# Swapping residues in a nanobody against a DUF6894 protein

The target is a DUF6894 domain-containing protein from Rhizobium radiobacter.

Target sequence: MPRYFFHVRDAEGLSVDTEGAMLSDDERACIEAVQAAREMLAEKILKNEVVDGAEFEVVRGDGVLVAKIPLKSVVRFE

Starting nanobody, numbered sequentially along the chain: QVQLVESGGGLVQPGRSLRLSCAASGYSVSDLRTAWYRQAPGKQRELVASISASGSTDYADSVKGRFTISRDNGKNTVYLQMNSLKPEDTAVYYCNVLGGEYWGQGTQVTVSS

Modelled complex:
């Protein structure tokens, strides 16, 4: 199973995920990243904090950038 | 809001080509992994092709050499070029992003003589 890293980028820079997670494929990694982004967004909302354009950068162990997931992109309004 | 609209499906003869489009809004196609899936009646949805944010592509074995996934960042659109179409390619084709959180409505591709 490949290892995936979930870095967080915001206005202050990149918070590097040095540990990562073993996941079955890129799709699973994106699912996990969306969940993590929703959790982070919820925490910011509870603390009345600015989201500031924060995003996850999902990188596979071979260095491929799988996705950048803005926290704002994981919310649905209907 | 993230939205995806598939187009380009149709009825074609075997051996012909179609190009599917997945027009995106609410995000940049250069930031997200986009995947094409297809589902034939009575079958499970299967991955056809994907393109990562860095542009790395992957294909199902059944379509390698015939299908090409690509994107146009200026139009914010991901394409699936389908060459040498076979009856077995008949399905509804869906694009998705964010690990399956957003799906389009699908576009029908029918390959028959």
């Amino acid at each position: 199973m490949p290892r995936y890293f979930f870095h967080v980028r915001d206005a202050e820079g990149l918070s590097v995920d040095t540990e990562g997670a073993m996941l079955s494929d890129d799709e699973r990694a994106c699912i996990e990243a969306v969940q993590a982004a929703r959790e982070m967004l919820a925490e910011k909302i509870l603390k009345n904090e600015v989201v500031d354009g924060a995003e996850f950068e999902v990188v596979r162990g071979d260095g491929v950038l799988v996705a950048k997931i803005p926290l704002k992109s994981v919310v649905r309004f209907e | 809001q993230v939205q995806l609209v598939e187009s380009g499906g149709g009825l074609v003869q075997p051996g012909r080509s179609l190009r599917l489009s997945c027009a995106a809004s609410g995000y940049s196609v250069s930031d997200l992994r986009t995947a094409w899936y297809r589902q034939a009646p009575g079958k499970q949805r299967e991955l056809v092709a994907s393109i990562s944010a860095s542009g790395s592509t992957d294909y199902a074995d059944s379509v390698k050499g015939r299908f090409t996934i690509s994107r146009d960042n200026g139009k914010n659109t991901v394409y699936l070029q389908m060459n040498s179409l076979k009856p077995e390619d008949t399905a509804v084709y869906y694009c998705n992003v964010l690990g399956g959180e957003y799906w389009g409505q699908g576009t029908q591709v029918t390959v028959s003589s």

Every structure and outcome here is computed, and none comes from a binding measurement.

## Step 1: G99H

Given G99H, the model expects weaker binding. The swap puts a ring on a flexible CDR3 glycine, but neither version has a reliable pose, so no contacts explain the drop. The starting design remains the parent sequence.

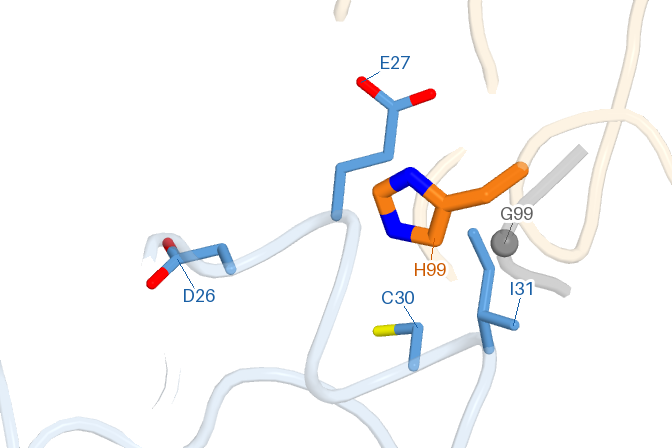
G99H near target D26, E27, C30 and I31, with the old side chain gray, the new one orange and target residues blue. Dashes in these pictures mark polar contacts in a single prediction; the text follows the consensus of the predictions, so the two can differ.

## Step 2: L98V/Y102F

For L98V/Y102F, predicted binding moves downward. These CDR3 swaps shorten a hydrophobic side chain and remove a hydroxyl. With the pose still uncertain, the cause is unclear, and both are dropped.

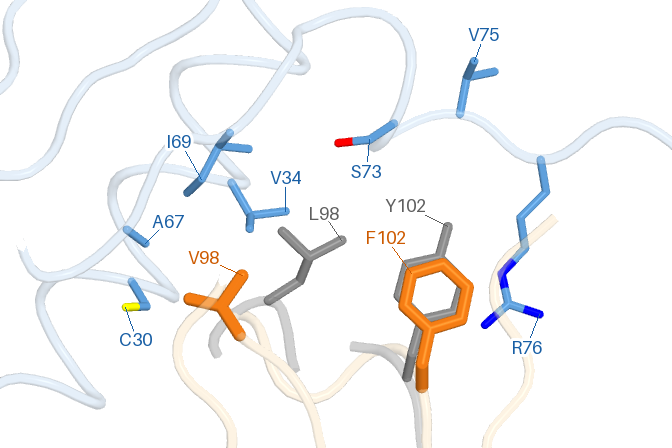
L98V/Y102F with target C30, V34, I69, S73 and R76.

## Step 3: L32F/R33F

With L32F/R33F in CDR1, the nanobody is predicted to bind more tightly. A credible pose appears: F32 rests against target K68 and P70, while F33 lies across helix residues D26, E27 and C30 and strand residue V66. A flat, nonpolar ring plausibly fills this junction better than a flexible arginine, though either swap could contribute. This becomes the parent sequence.

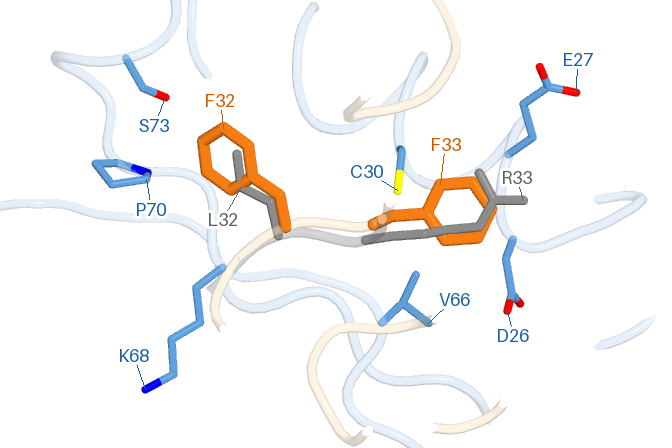
L32F/R33F with target D26, E27, C30, V66, K68 and P70.

## Step 4: F33V/E101L

The F33V/E101L variant falls far short of the parent sequence in predicted binding, and its pose becomes uncertain. Valine has less reach than the ring bridging helix and strand. In CDR3, E101 had touched target V34 and formed a salt bridge with R38, which leucine cannot make. Either loss could matter; neither swap stays.

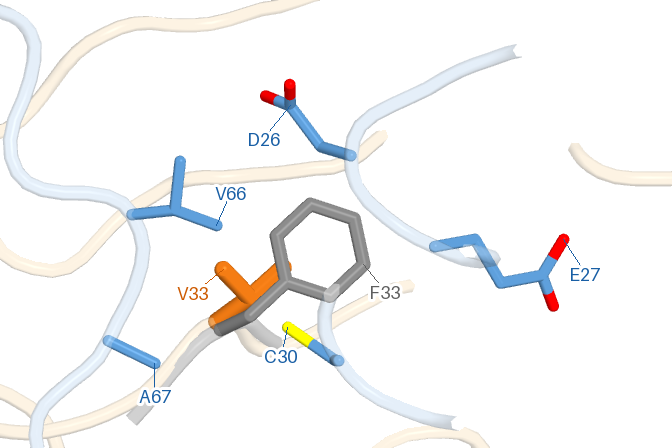
F33V overlaid on the earlier pose, beside target D26, E27, C30 and V66.

## Step 5: F32R/Y102W

Given F32R/Y102W, the model expects much weaker binding. No dependable pose remains. Arginine may be repelled by target K68, where F32 had rested, and tryptophan lacks the hydroxyl of Y102, which had hydrogen-bonded to the target's S73 backbone. The pair is discarded.

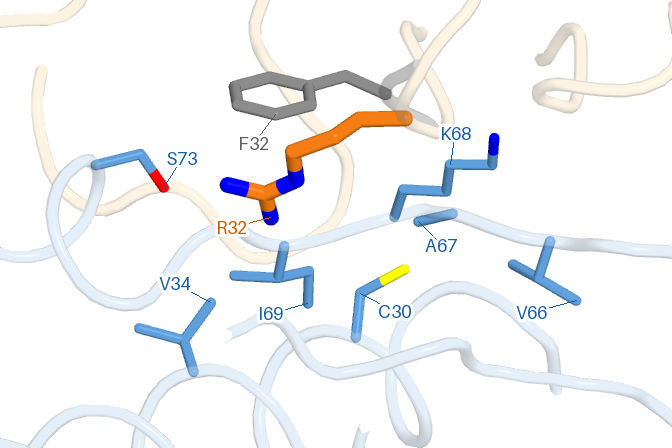
F32R overlaid on the earlier pose, near target V66, A67, K68 and I69.

## Step 6: S54D

S54D, in CDR2, lowers predicted binding. Aspartate keeps the packing and backbone-to-backbone hydrogen bond with target L65, and adds contact with V64. However, serine's side-chain bond to the L65 backbone disappears, probably because a carboxylate cannot donate a hydrogen bond as a hydroxyl does. Serine stays.

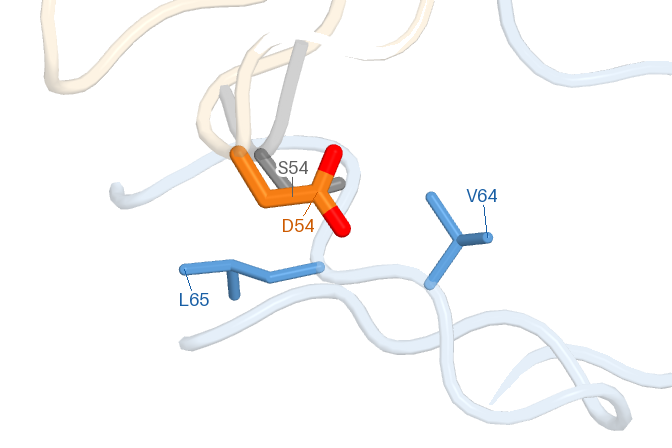
S54D beside target V64 and L65.

## Step 7: S56T/G99E

With S56T/G99E, the nanobody is predicted to bind far more loosely, without a settled pose. S56 had sat against target V64, while G99 grazed E27, C30 and I31. Glutamate would bring bulk and a like charge toward E27, though threonine's extra methyl could also interfere. Neither is kept.

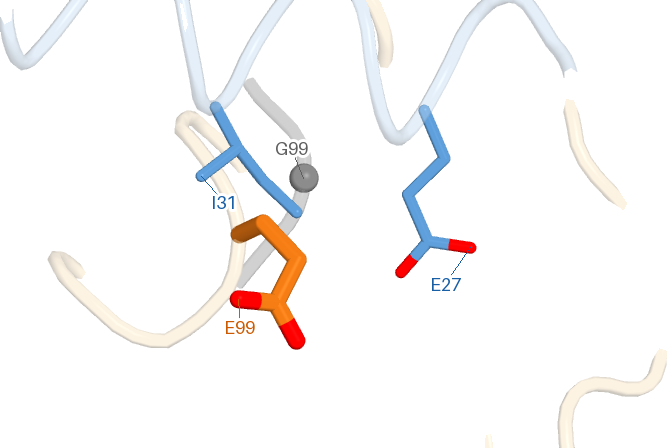
G99E beside target E27 and I31.

## Step 8: F32W/F33H

The F32W/F33H variant outperforms the parent sequence in predicted binding. H33 covers the same target residues as phenylalanine, suggesting that another flat ring can fit. W32 trades packing against target K68 and P70 for a hydrogen bond to the K68 backbone, possible through its indole NH. Although binder D31 loses its packing against K68, the pair carries forward.

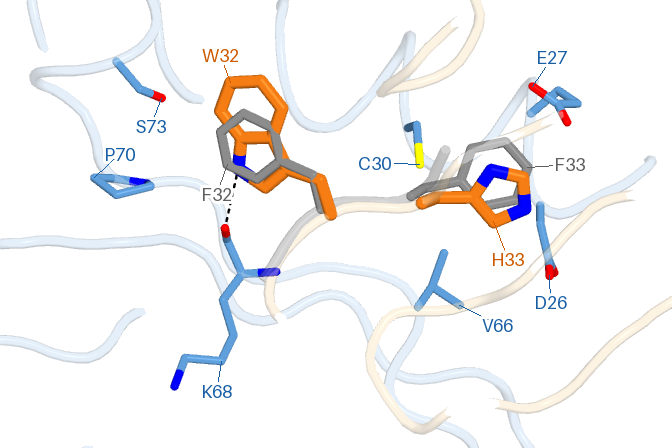
F32W/F33H with target D26, E27, C30, V66, K68 and P70.

## Step 9: H33F/S52T

Given H33F/S52T, the model expects improved binding. The restored F33 keeps the contacts histidine had. In CDR2, S52 had hydrogen-bonded to the target's L65 backbone and touched V66; T52 gives up that bond and nestles against both V64 and V66. Its methyl plausibly suits these valines, but the swaps share the credit. Both join the parent sequence.

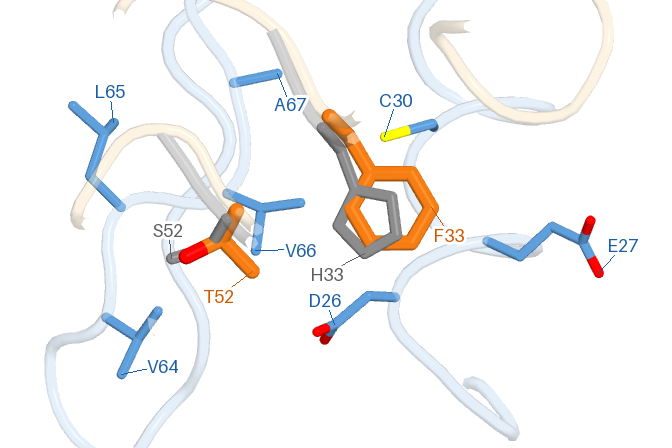
H33F/S52T with target D26, E27, C30, V64, L65 and V66.

## Step 10: W32L

For W32L, predicted binding moves upward. The hydrogen bond to target K68's backbone goes, and leucine only brushes V66 and A67. Binder E101 also loses a backbone hydrogen bond to target R76. These contacts do not explain the gain, though a smaller side chain may let CDR1 settle more comfortably. The original leucine returns to the parent sequence.

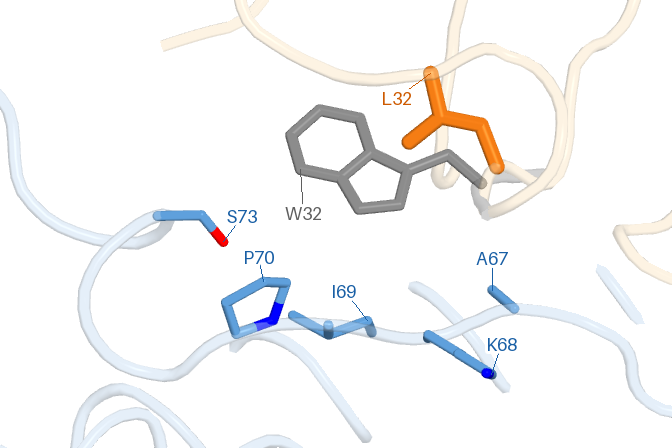
W32L near target A67, K68, I69 and P70.

## Step 11: D31E/Y102N

With D31E/Y102N, the nanobody is predicted to bind much more weakly. In the parent sequence, D31 packs against target K68 and pairs with it backbone to backbone, while Y102 merely skims R76. The variant has no reliable pose. Glutamate keeps the charge, but its length might disturb that pairing; asparagine's part is unknown. Both are dropped.

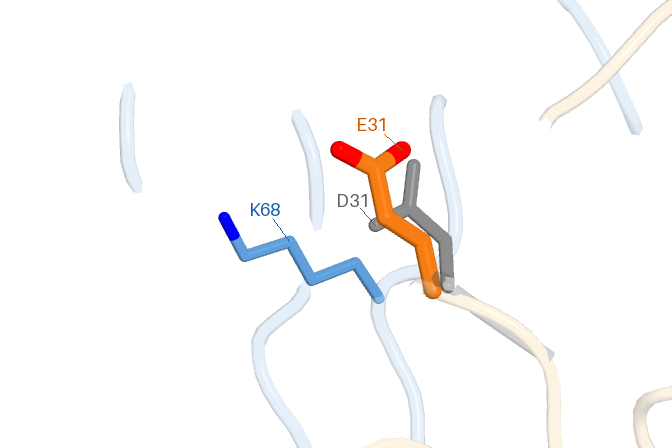
D31E beside target K68.

## Step 12: L32P/T52L

The L32P/T52L variant trails the parent sequence badly in predicted binding, and cannot be placed with confidence. L32 had only light contact with the target, but proline could distort the backbone next to binder D31 and F33. Leucine may also crowd target V64 and V66, where T52 fitted. The parent sequence stands.

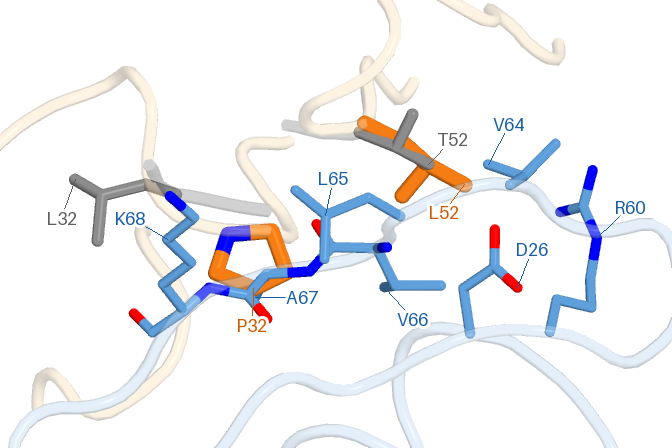
L32P/T52L overlaid on the earlier pose, near target V64, L65, V66, A67 and K68.

## Step 13: Y102A

Given Y102A, the model expects essentially unaltered binding. Tyrosine only grazed target R76, and alanine makes no lasting contact, so the ring appears dispensable in this pose. With no gain, Y102 stays.

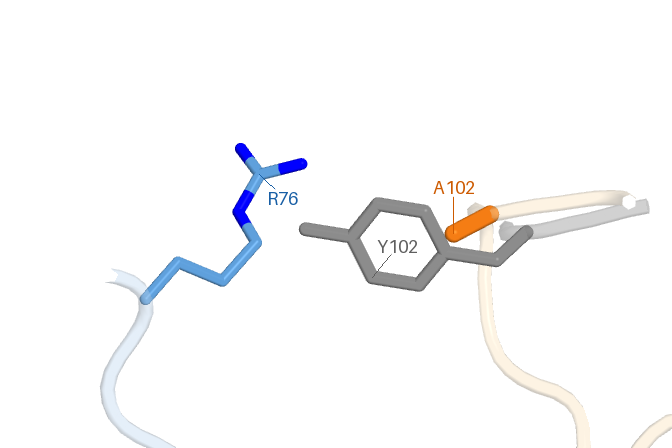
Y102A near target R76.

## Step 14: Y27R/S54R

Y27R/S54R sends predicted binding sharply downward and leaves the pose unresolved. In CDR1, Y27 had leaned on target P70 and S73, and rings often stack well on proline. Arginine removes that ring and, at position 54, the compact hydroxyl that bonded to target L65's backbone. Both are plausible costs, and neither swap is adopted.

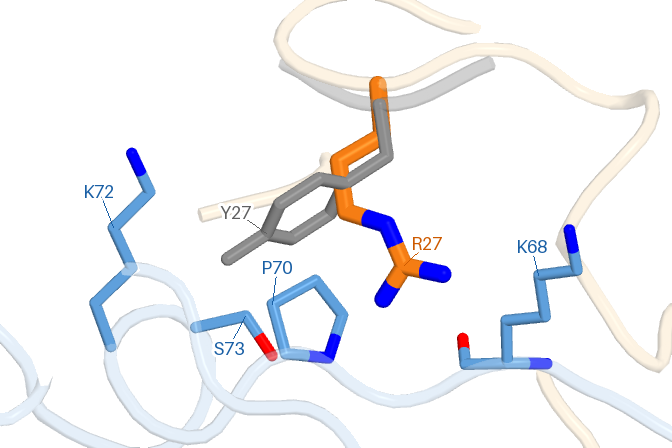
Y27R overlaid on the earlier pose, beside target K68, P70, K72 and S73.

## Step 15: T52S/E101Q

With T52S/E101Q, the nanobody is predicted to bind far more loosely. S52 keeps contact with target V66 but loses V64. E101 had only brushed target R38; Q101 instead hydrogen-bonds to the S73 backbone, as does binder Y102. Meanwhile, binder L98 comes away from target C30 and V34. The new bonds apparently cannot repay the lost hydrophobic packing, whichever swap is responsible. Both are discarded.

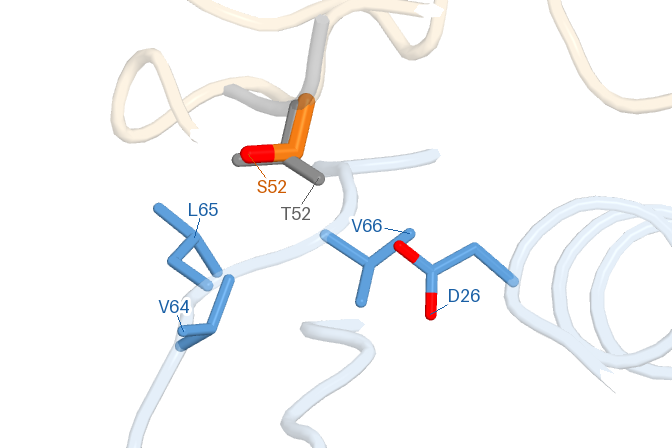
T52S beside target D26, V64, L65 and V66.

## Step 16: T52M/S56V

The T52M/S56V variant's predicted binding lands well below that of the parent sequence, with no convincing pose. T52 and S56 had both touched target V64. Their replacements are greasier but also larger and lack hydroxyls, so fit may matter more here than hydrophobicity. Neither carries forward.

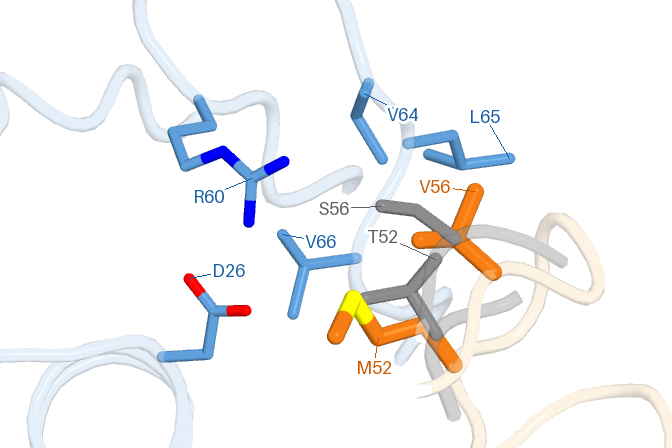
T52M/S56V with target D26, R60, V64, L65 and V66.

## Step 17: D31S/F33L

Given D31S/F33L, the model expects greatly diminished binding, and the pose is again uncertain. Serine removes the negative charge beside target K68, while leucine lacks the flat face F33 laid across the helix and V66. Their effects cannot be separated, and the parent sequence is retained.

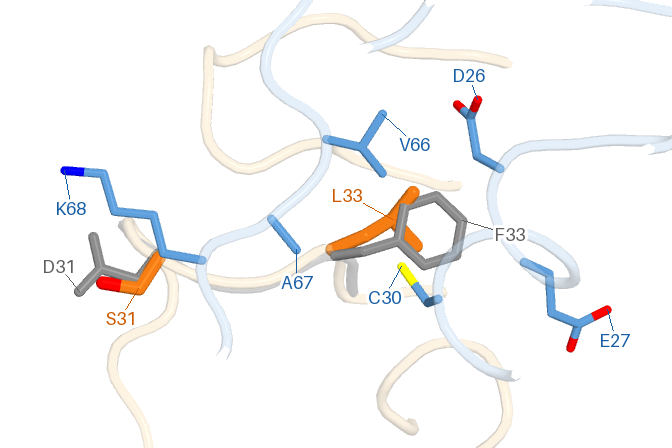
D31S/F33L overlaid on the earlier pose, with target D26, E27, C30, V66, A67 and K68.

## What this target wants

The best design comes from step 10 and differs from the start only by R33F/S52T. It has a confidently modelled interface and far better predicted binding.

Final sequence: QVQLVESGGGLVQPGRSLRLSCAASGYSVSDLFTAWYRQAPGKQRELVASITASGSTDYADSVKGRFTISRDNGKNTVYLQMNSLKPEDTAVYYCNVLGGEYWGQGTQVTVSS

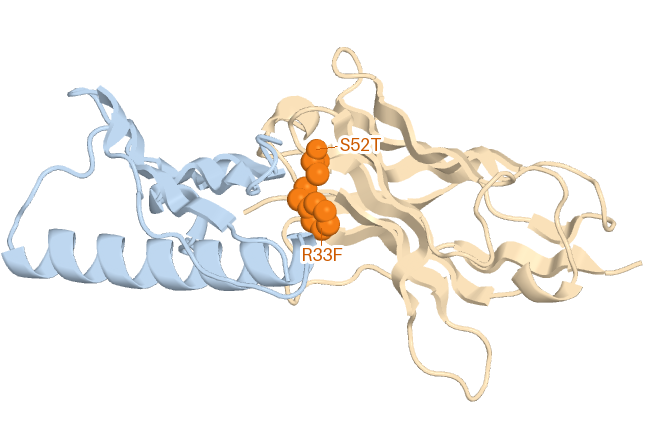
The final complex, with the target pale blue, the nanobody pale orange and side chains that differ from the start as orange spheres.

The predictions favor a flat ring at binder position 33, spanning target D26, E27, C30 and V66. Phenylalanine fills that role, and histidine makes the same contacts. Nearby, they favor keeping D31 against target K68 and Y27 against P70 and S73. At position 32, leucine beats tryptophan despite making little contact.

In CDR2, the preference is for small side chains: T52 against target V64 and V66, S56 against V64, and a hydroxyl at 54 for the L65 backbone. Binder A53 adds backbone hydrogen bonds to L65 and V66.

Hydrophobic L98 covers target C30, V34 and I69, and framework Y37 hydrogen-bonds to target E27, although neither is tested alone. The Y102 ring appears optional.

The predictions argue against aspartate at 54 and, more tentatively because the evidence comes from paired swaps or uncertain poses, against aliphatic residues at 33, arginine or proline at 32, long side chains at 52, and replacing G99 or E101. Extra hydrogen bonds look like a poor trade when they cost the packing against the target's helix.